The target was a DUF2528 domain-containing protein from Acinetobacter.

Target sequence: MGIKKLVTLTVEVQYEIELPESLAKPSAEDIEGIRYCGFDVENSDDVYKEAARLILLGFNDCNNDVFGVFHKSWRKGLIENSESECFYDFQDLYVEDFEVEEIKDRKE

Starting minibinder: SLNVRMKKELEIDVDPGVPEEVVKQIGQQVLDFAKNILGADDLEEAKKLAFKLLKVVAEIIKKLNDEVDADELFERMKNYVEKQ

This is the structural model for those sequences.
């Protein structure tokens, strides 16, 4: 019917993420445990990046073996008996660039 | 603060007139992306973020098809998202 395009947006998303001390300032033993759970991390910054990735992919509501459940920062103090001590807050979004590819619409 | 860079792919049909089905498809893809960024329980905030993204998408579509009225397309997609 027409020409389909694949548009790839490069987006920068800024979060503030609060993690409990064992994740925010992980010891070598903590890093080993996190890696055992399947996260390829070497330091605190990597742990925060993995947390952000989970949130961005929509897994904030899933009870993760390392992070538990992520809650919005504004709910801190309002959530009792929480299984999670991880909080996040969206700060900003910016579209940095885009790319366009032609897709042939020939599925018959 | 932590800045995460990611790529989001949108499949866009750039036929003249931009059919209503395409408007809905793009609107939904962008809304779902905004929901992931903000979390599932922030629908009204996700809509506001989606509007910001939809304005960019409308300008991209106009670059791909000069016959498109970017402002009109944006309003059509915004109206769809607003009703969700």

All structures and binding outcomes here are computational predictions, and none was measured.

The first trial, R5M, was disfavored by the calculation. Arg5, on the binder's strand, had formed a salt bridge with target Glu96. Methionine offered a long side chain without the charge, which may explain the loss, although the variant could not be placed reliably on the target.

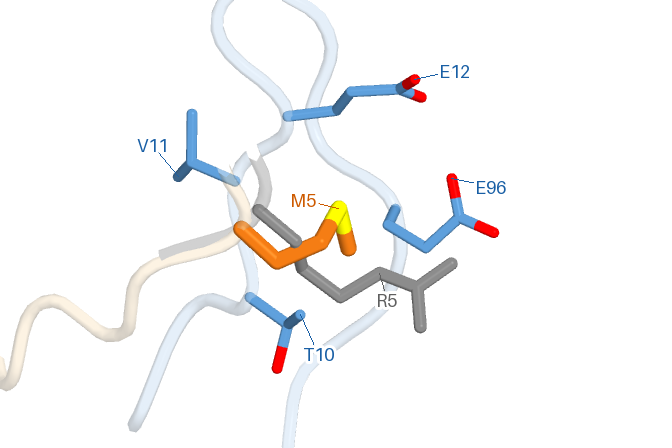
R5M beside target Glu12 and Glu96, with the old side chain gray, the new one orange and target residues blue. Only one of the repeated predictions is pictured each time, with dashes for its possible hydrogen bonds; the text goes by what most predictions agree on, which may be fewer bonds.

With L49F and L53K together, computed binding went down sharply. Both leucines, on the binder's second helix, had rested against target Leu93, and Leu49 also met target Phe90. No dependable model emerged, but a bulky ring and a charged amine could each have disturbed this nonpolar patch.

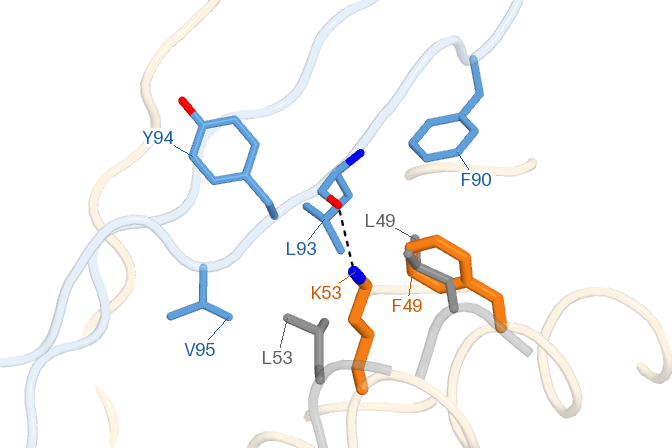
L49F and L53K near target Phe90, Leu93 and Val95.

For E11D, the predicted effect was negative. Binder Glu11 had lain against target Ile103. Aspartate keeps the charge but is one methylene shorter, so reduced reach was a possible cause; the variant's own contacts remained uncertain.

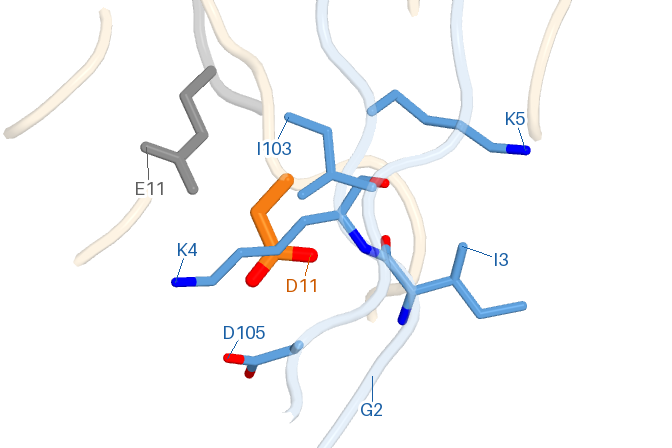
E11D laid onto the earlier pose, near target Lys4, Lys5 and Ile103.

The fourth trial combined G39D with V56L and was expected to reduce affinity. Gly39, in a binder loop, had grazed target Asn60, Lys72 and Tyr88, while Val56 on the second helix met target Val95. Both substitutions added bulk, but without a trustworthy structure, crowding at either site was only a conjecture.

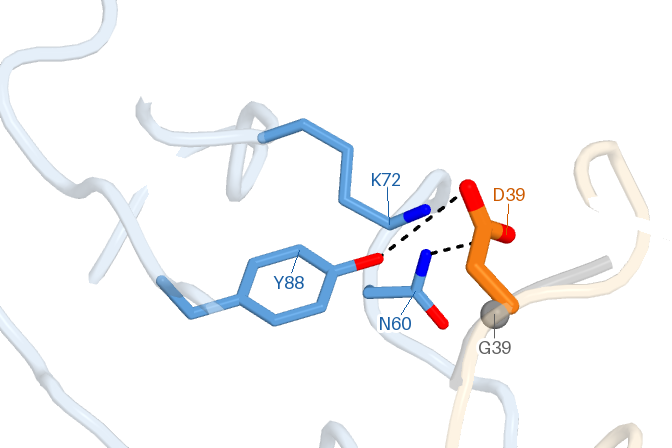
G39D with target Asn60, Lys72 and Tyr88.

E9L with I37V was strongly disfavored by the calculation. Binder Glu9 had touched target Leu6 and Thr8, and Ile37, on the first helix, had nestled among target Val13, Leu56 and Phe90. Valine might have underfilled that hydrophobic site, but the binding mode was unresolved and the effects of the two substitutions could not be separated.

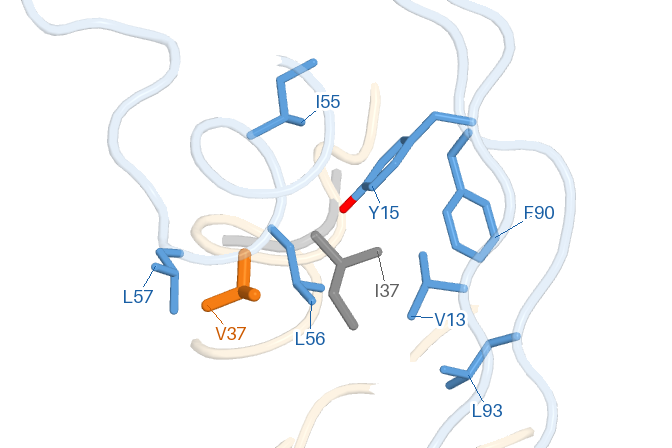
I37V among target Val13, Tyr15, Leu56 and Phe90.

I12R had a large negative predicted effect. Binder Ile12 had paired its backbone with target Lys5 and leaned on target Val7. Although the variant could not be positioned with confidence, arginine plausibly sacrificed nonpolar packing while bringing a positive charge near that lysine.

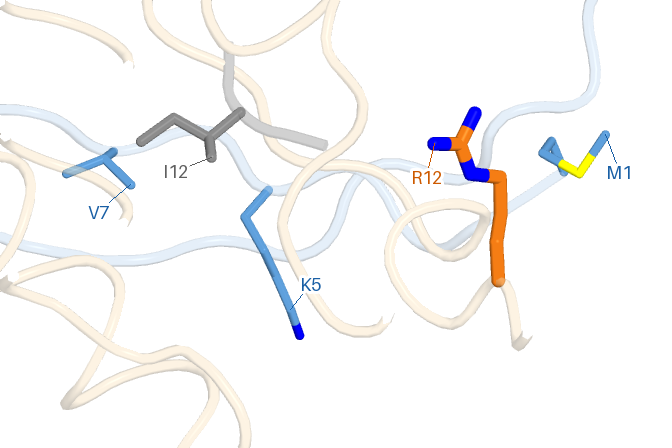
I12R laid onto the earlier pose, beside target Lys5 and Val7.

With R5Y and E9W, computed binding also fell steeply. Tyrosine could not reproduce the salt bridge to target Glu96, and tryptophan put a large ring where glutamate had met target Leu6 and Thr8. The result agreed with R5M, though no reliable complex showed what either ring did.

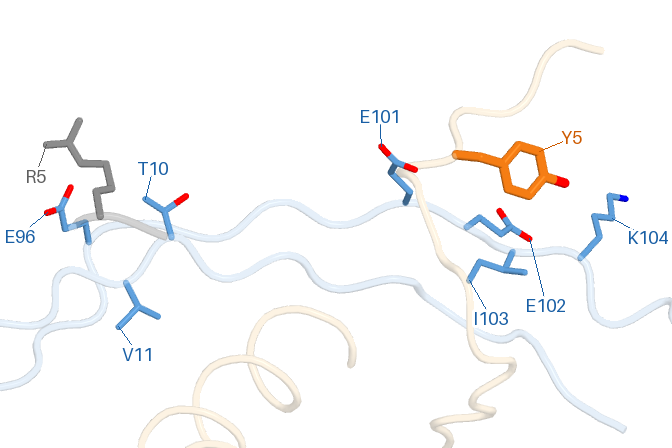
R5Y laid onto the earlier pose, near target Thr10, Val11 and Glu96.

The eighth trial, L10V with L64F, was expected to reduce affinity greatly. Binder Leu10 had shared backbone hydrogen bonding with target Val7, and binder Leu64 had contacted target Val100. Both replacements were hydrophobic, suggesting a problem of size or shape, but their placement was too uncertain to locate it.

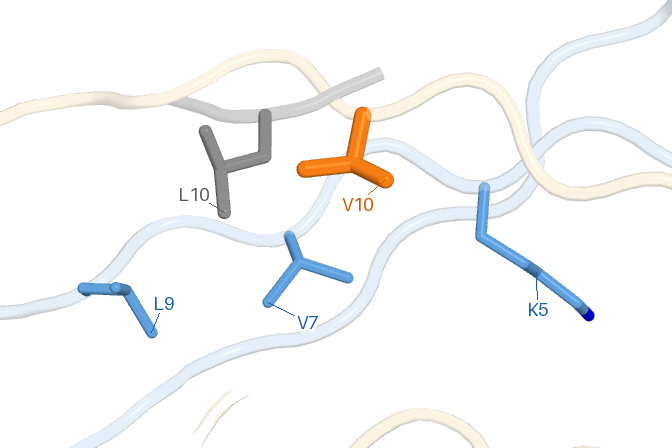
L10V laid onto the earlier pose, beside target Val7 and Leu9.

N36Q with K63M was favored by the calculation, and this variant replaced the starting sequence as the working design. Binder Asn36 had rested on target Gly58; the longer glutamine hydrogen-bonded to the backbone of target Leu56. Binder Lys63 had only brushed target Phe98, whereas methionine, flexible and nonpolar, packed against it. Elsewhere, the backbone of binder Gly39 gained hydrogen bonds to target Asn60 and Tyr88, while that of Leu38 lost its bond to target Lys72. Either substitution, or both, could have supplied the benefit.

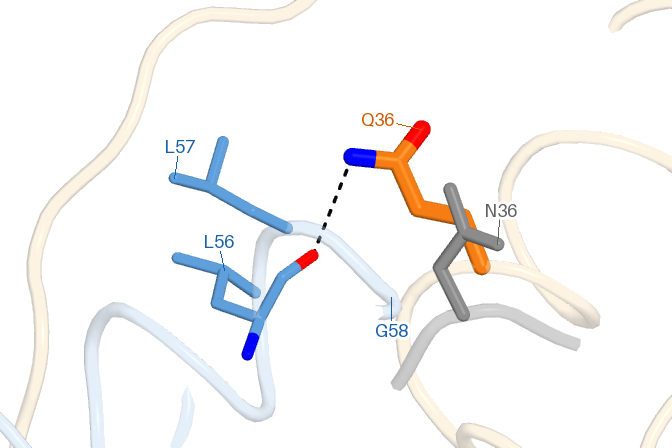
N36Q beside target Leu56, Leu57 and Gly58.

Against this working design, M6I with I37Y was strongly disfavored by the calculation. Binder Ile6 kept the backbone pairing with target Val11 but lost methionine's packing on it. Binder Tyr37 touched target Leu57 in place of the Val13, Phe90 and Leu93 that isoleucine had contacted, and binder Gln36 lost its hydrogen bond. Tyrosine may have been too large for the site, though the blame could not be divided.

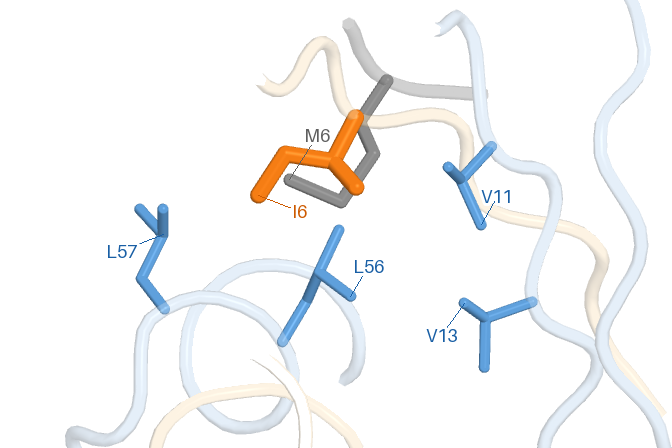
M6I with target Val11, Val13 and Leu56.

For L10I with Q36Y, the predicted effect was negative. Binder Ile10 retained the backbone bond to target Val7 and the packing on target Leu9. Binder Tyr36 still hydrogen-bonded to the backbone of target Leu56 and also lay against that residue. The contacts did not explain the decline.

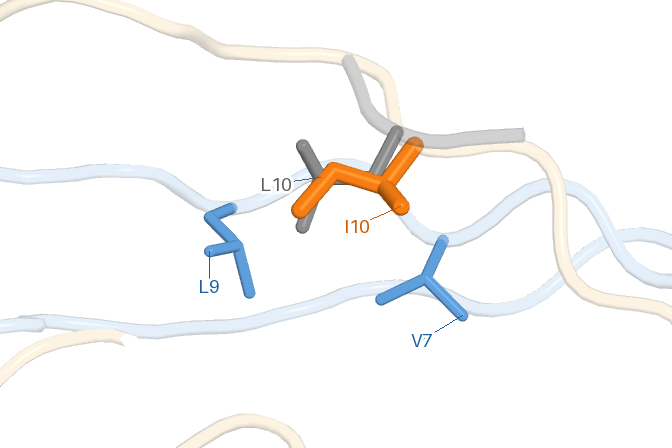
L10I beside target Val7 and Leu9.

Combining I12P and L64N sent computed binding far down and left no credible arrangement of the complex. Proline lacks the amide hydrogen used in strand pairing, so it probably compromised the link between binder position 12 and target Lys5. Asparagine, meanwhile, put a polar group where leucine had covered target Val100.

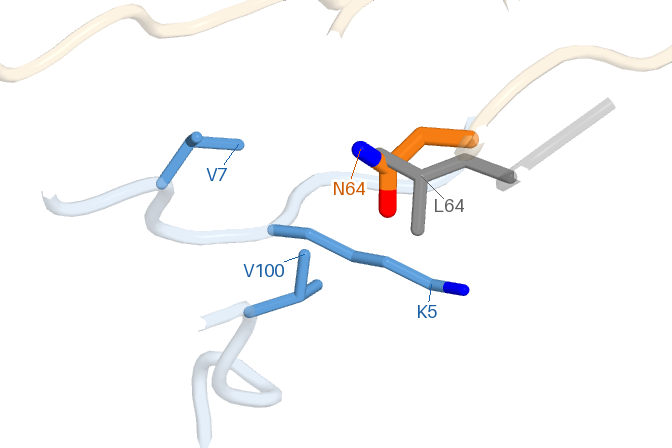
L64N near target Lys5, Val7 and Val100.

E11K was expected to enhance affinity greatly and joined N36Q and K63M in the working design. Binder Glu11 had touched target Ile103; Lys11 instead lay against target Thr8 and hydrogen-bonded to it. The pose also shifted, moving the strand pairing along by two residues. Binder Leu2 now paired with target Ile17 instead of Tyr15, and binder Leu10 with target Leu9 instead of Val7, while Ser1 left target Gln14 for Glu16 and Glu18. A positive charge may have suited this acidic target, but the gain probably reflected the whole realignment as well as the lysine's own contact.

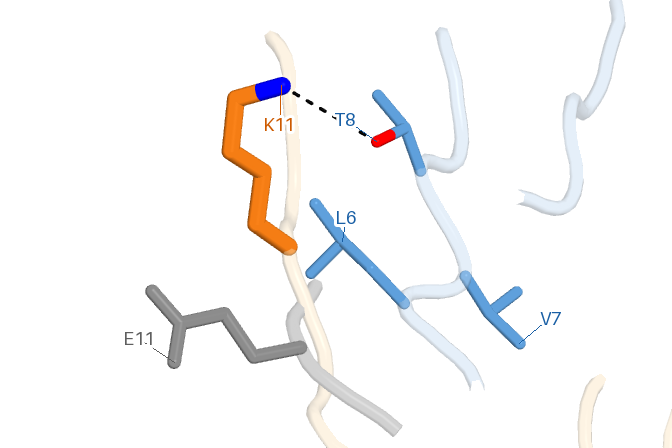
E11K near target Leu6, Val7 and Thr8, with the old binder laid onto the new pose.

L53K, now tried alone, was heavily disfavored by the calculation. Binder Leu53 had packed against target Leu93, and the lysine variant found no convincing placement. The likely cost was burying a charge among nonpolar groups, which may also have contributed to the earlier result with L49F.

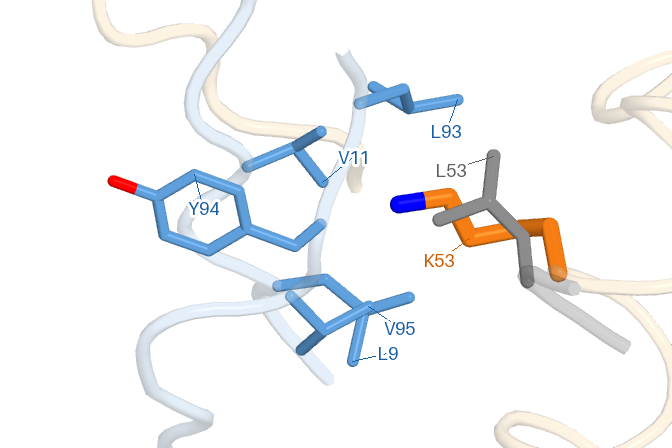
L53K among target Leu9, Val11, Leu93 and Val95.

L10N had a strongly negative predicted effect. Binder Asn10 preserved the backbone bond to target Leu9 but lost leucine's packing on it, and a salt bridge between binder Arg5 and target Glu12 disappeared. Backbone pairing here apparently needed the support of a hydrophobic side chain.

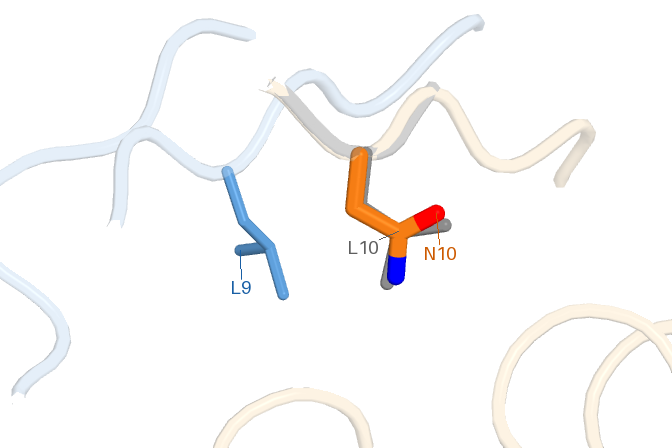
L10N beside target Leu9.

With V56F, computed binding dropped markedly. Binder Val56 had contacted target Val95, and phenylalanine reached target Leu9 and Phe98 as well. Yet binder Ser1 and Asn3 lost their hydrogen bonds to target Glu16 and Gln14. The ring may have made its local contacts at the expense of the wider fit, consistent with the earlier trial containing V56L.

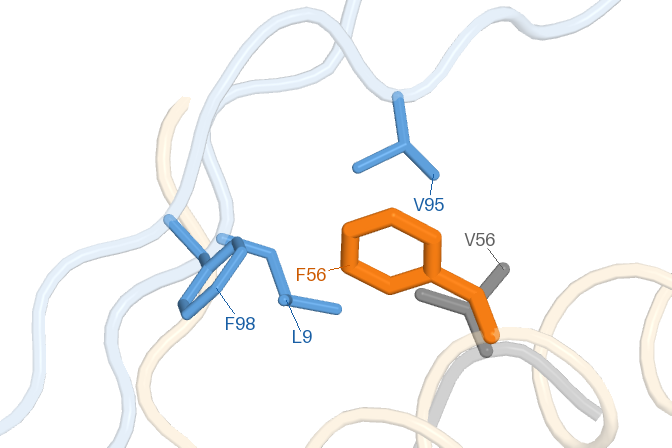
V56F among target Leu9, Val95 and Phe98.

V14I left predicted affinity essentially unchanged and was not carried forward. Like valine, binder Ile14 paired with the backbone of target Lys5 and rested on target Val7, so the extra carbon seemed to be tolerated without adding anything.

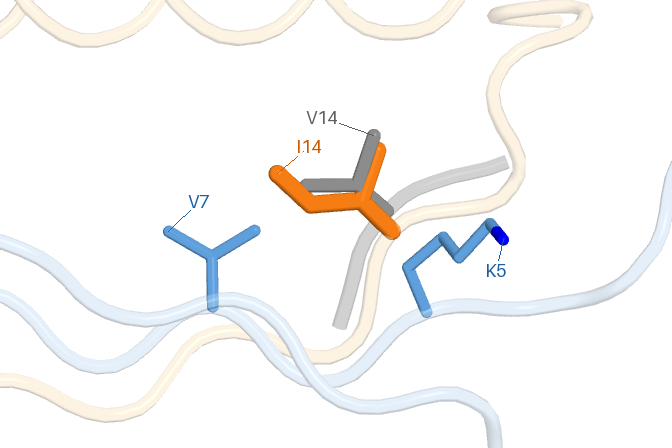
V14I beside target Lys5 and Val7.

The best design overall carried N36Q, K63M and E11K, and the calculation favored it strongly over the starting sequence, with a confidently modelled interface.

Its sequence: SLNVRMKKELKIDVDPGVPEEVVKQIGQQVLDFAKQILGADDLEEAKKLAFKLLKVVAEIIKMLNDEVDADELFERMKNYVEKQ

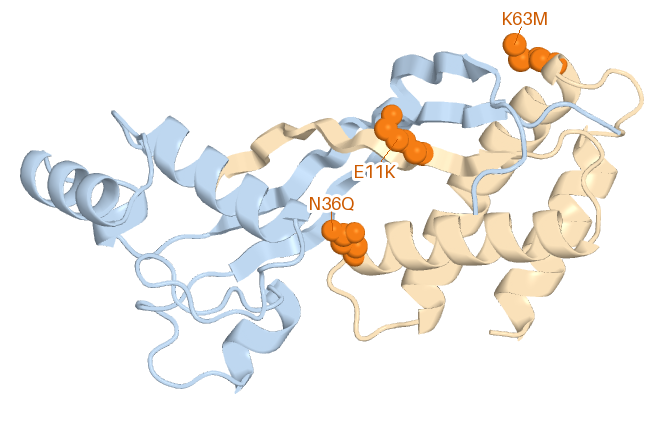
The whole final complex, with the target pale blue, the binder pale orange and the side chains changed by E11K, N36Q and K63M as orange spheres.

Taken together, the predictions favored a binder strand that paired with the target backbone from Lys5 to Ile17 through binder positions 2, 4, 6, 8, 10, 12 and 14. These were mostly nonpolar, with leucine preferred at 10, isoleucine at 12, and either valine or isoleucine at 14. The strand's other face suited long, positively charged side chains: Lys11 met target Thr8, while Arg5 and Lys7 formed salt bridges with target Glu12 and Glu96.

On the helices, the predictions favored nonpolar side chains of moderate size: binder Ile37 against target Val13 and Phe90, Leu49 and Leu53 against target Leu93, Val56 against target Val95, and Leu64 against target Val100. Gln36, bonded to the target backbone, and Met63, on target Phe98, were favored as a pair. Single substitutions argued against positive charge at binder positions 12 and 53, a small polar residue at 10, an acid at 11, an aromatic ring at 56 and removal of the arginine at 5. Proline in the strand and a change of size at 37 also looked unfavorable, though each was assessed only alongside another substitution.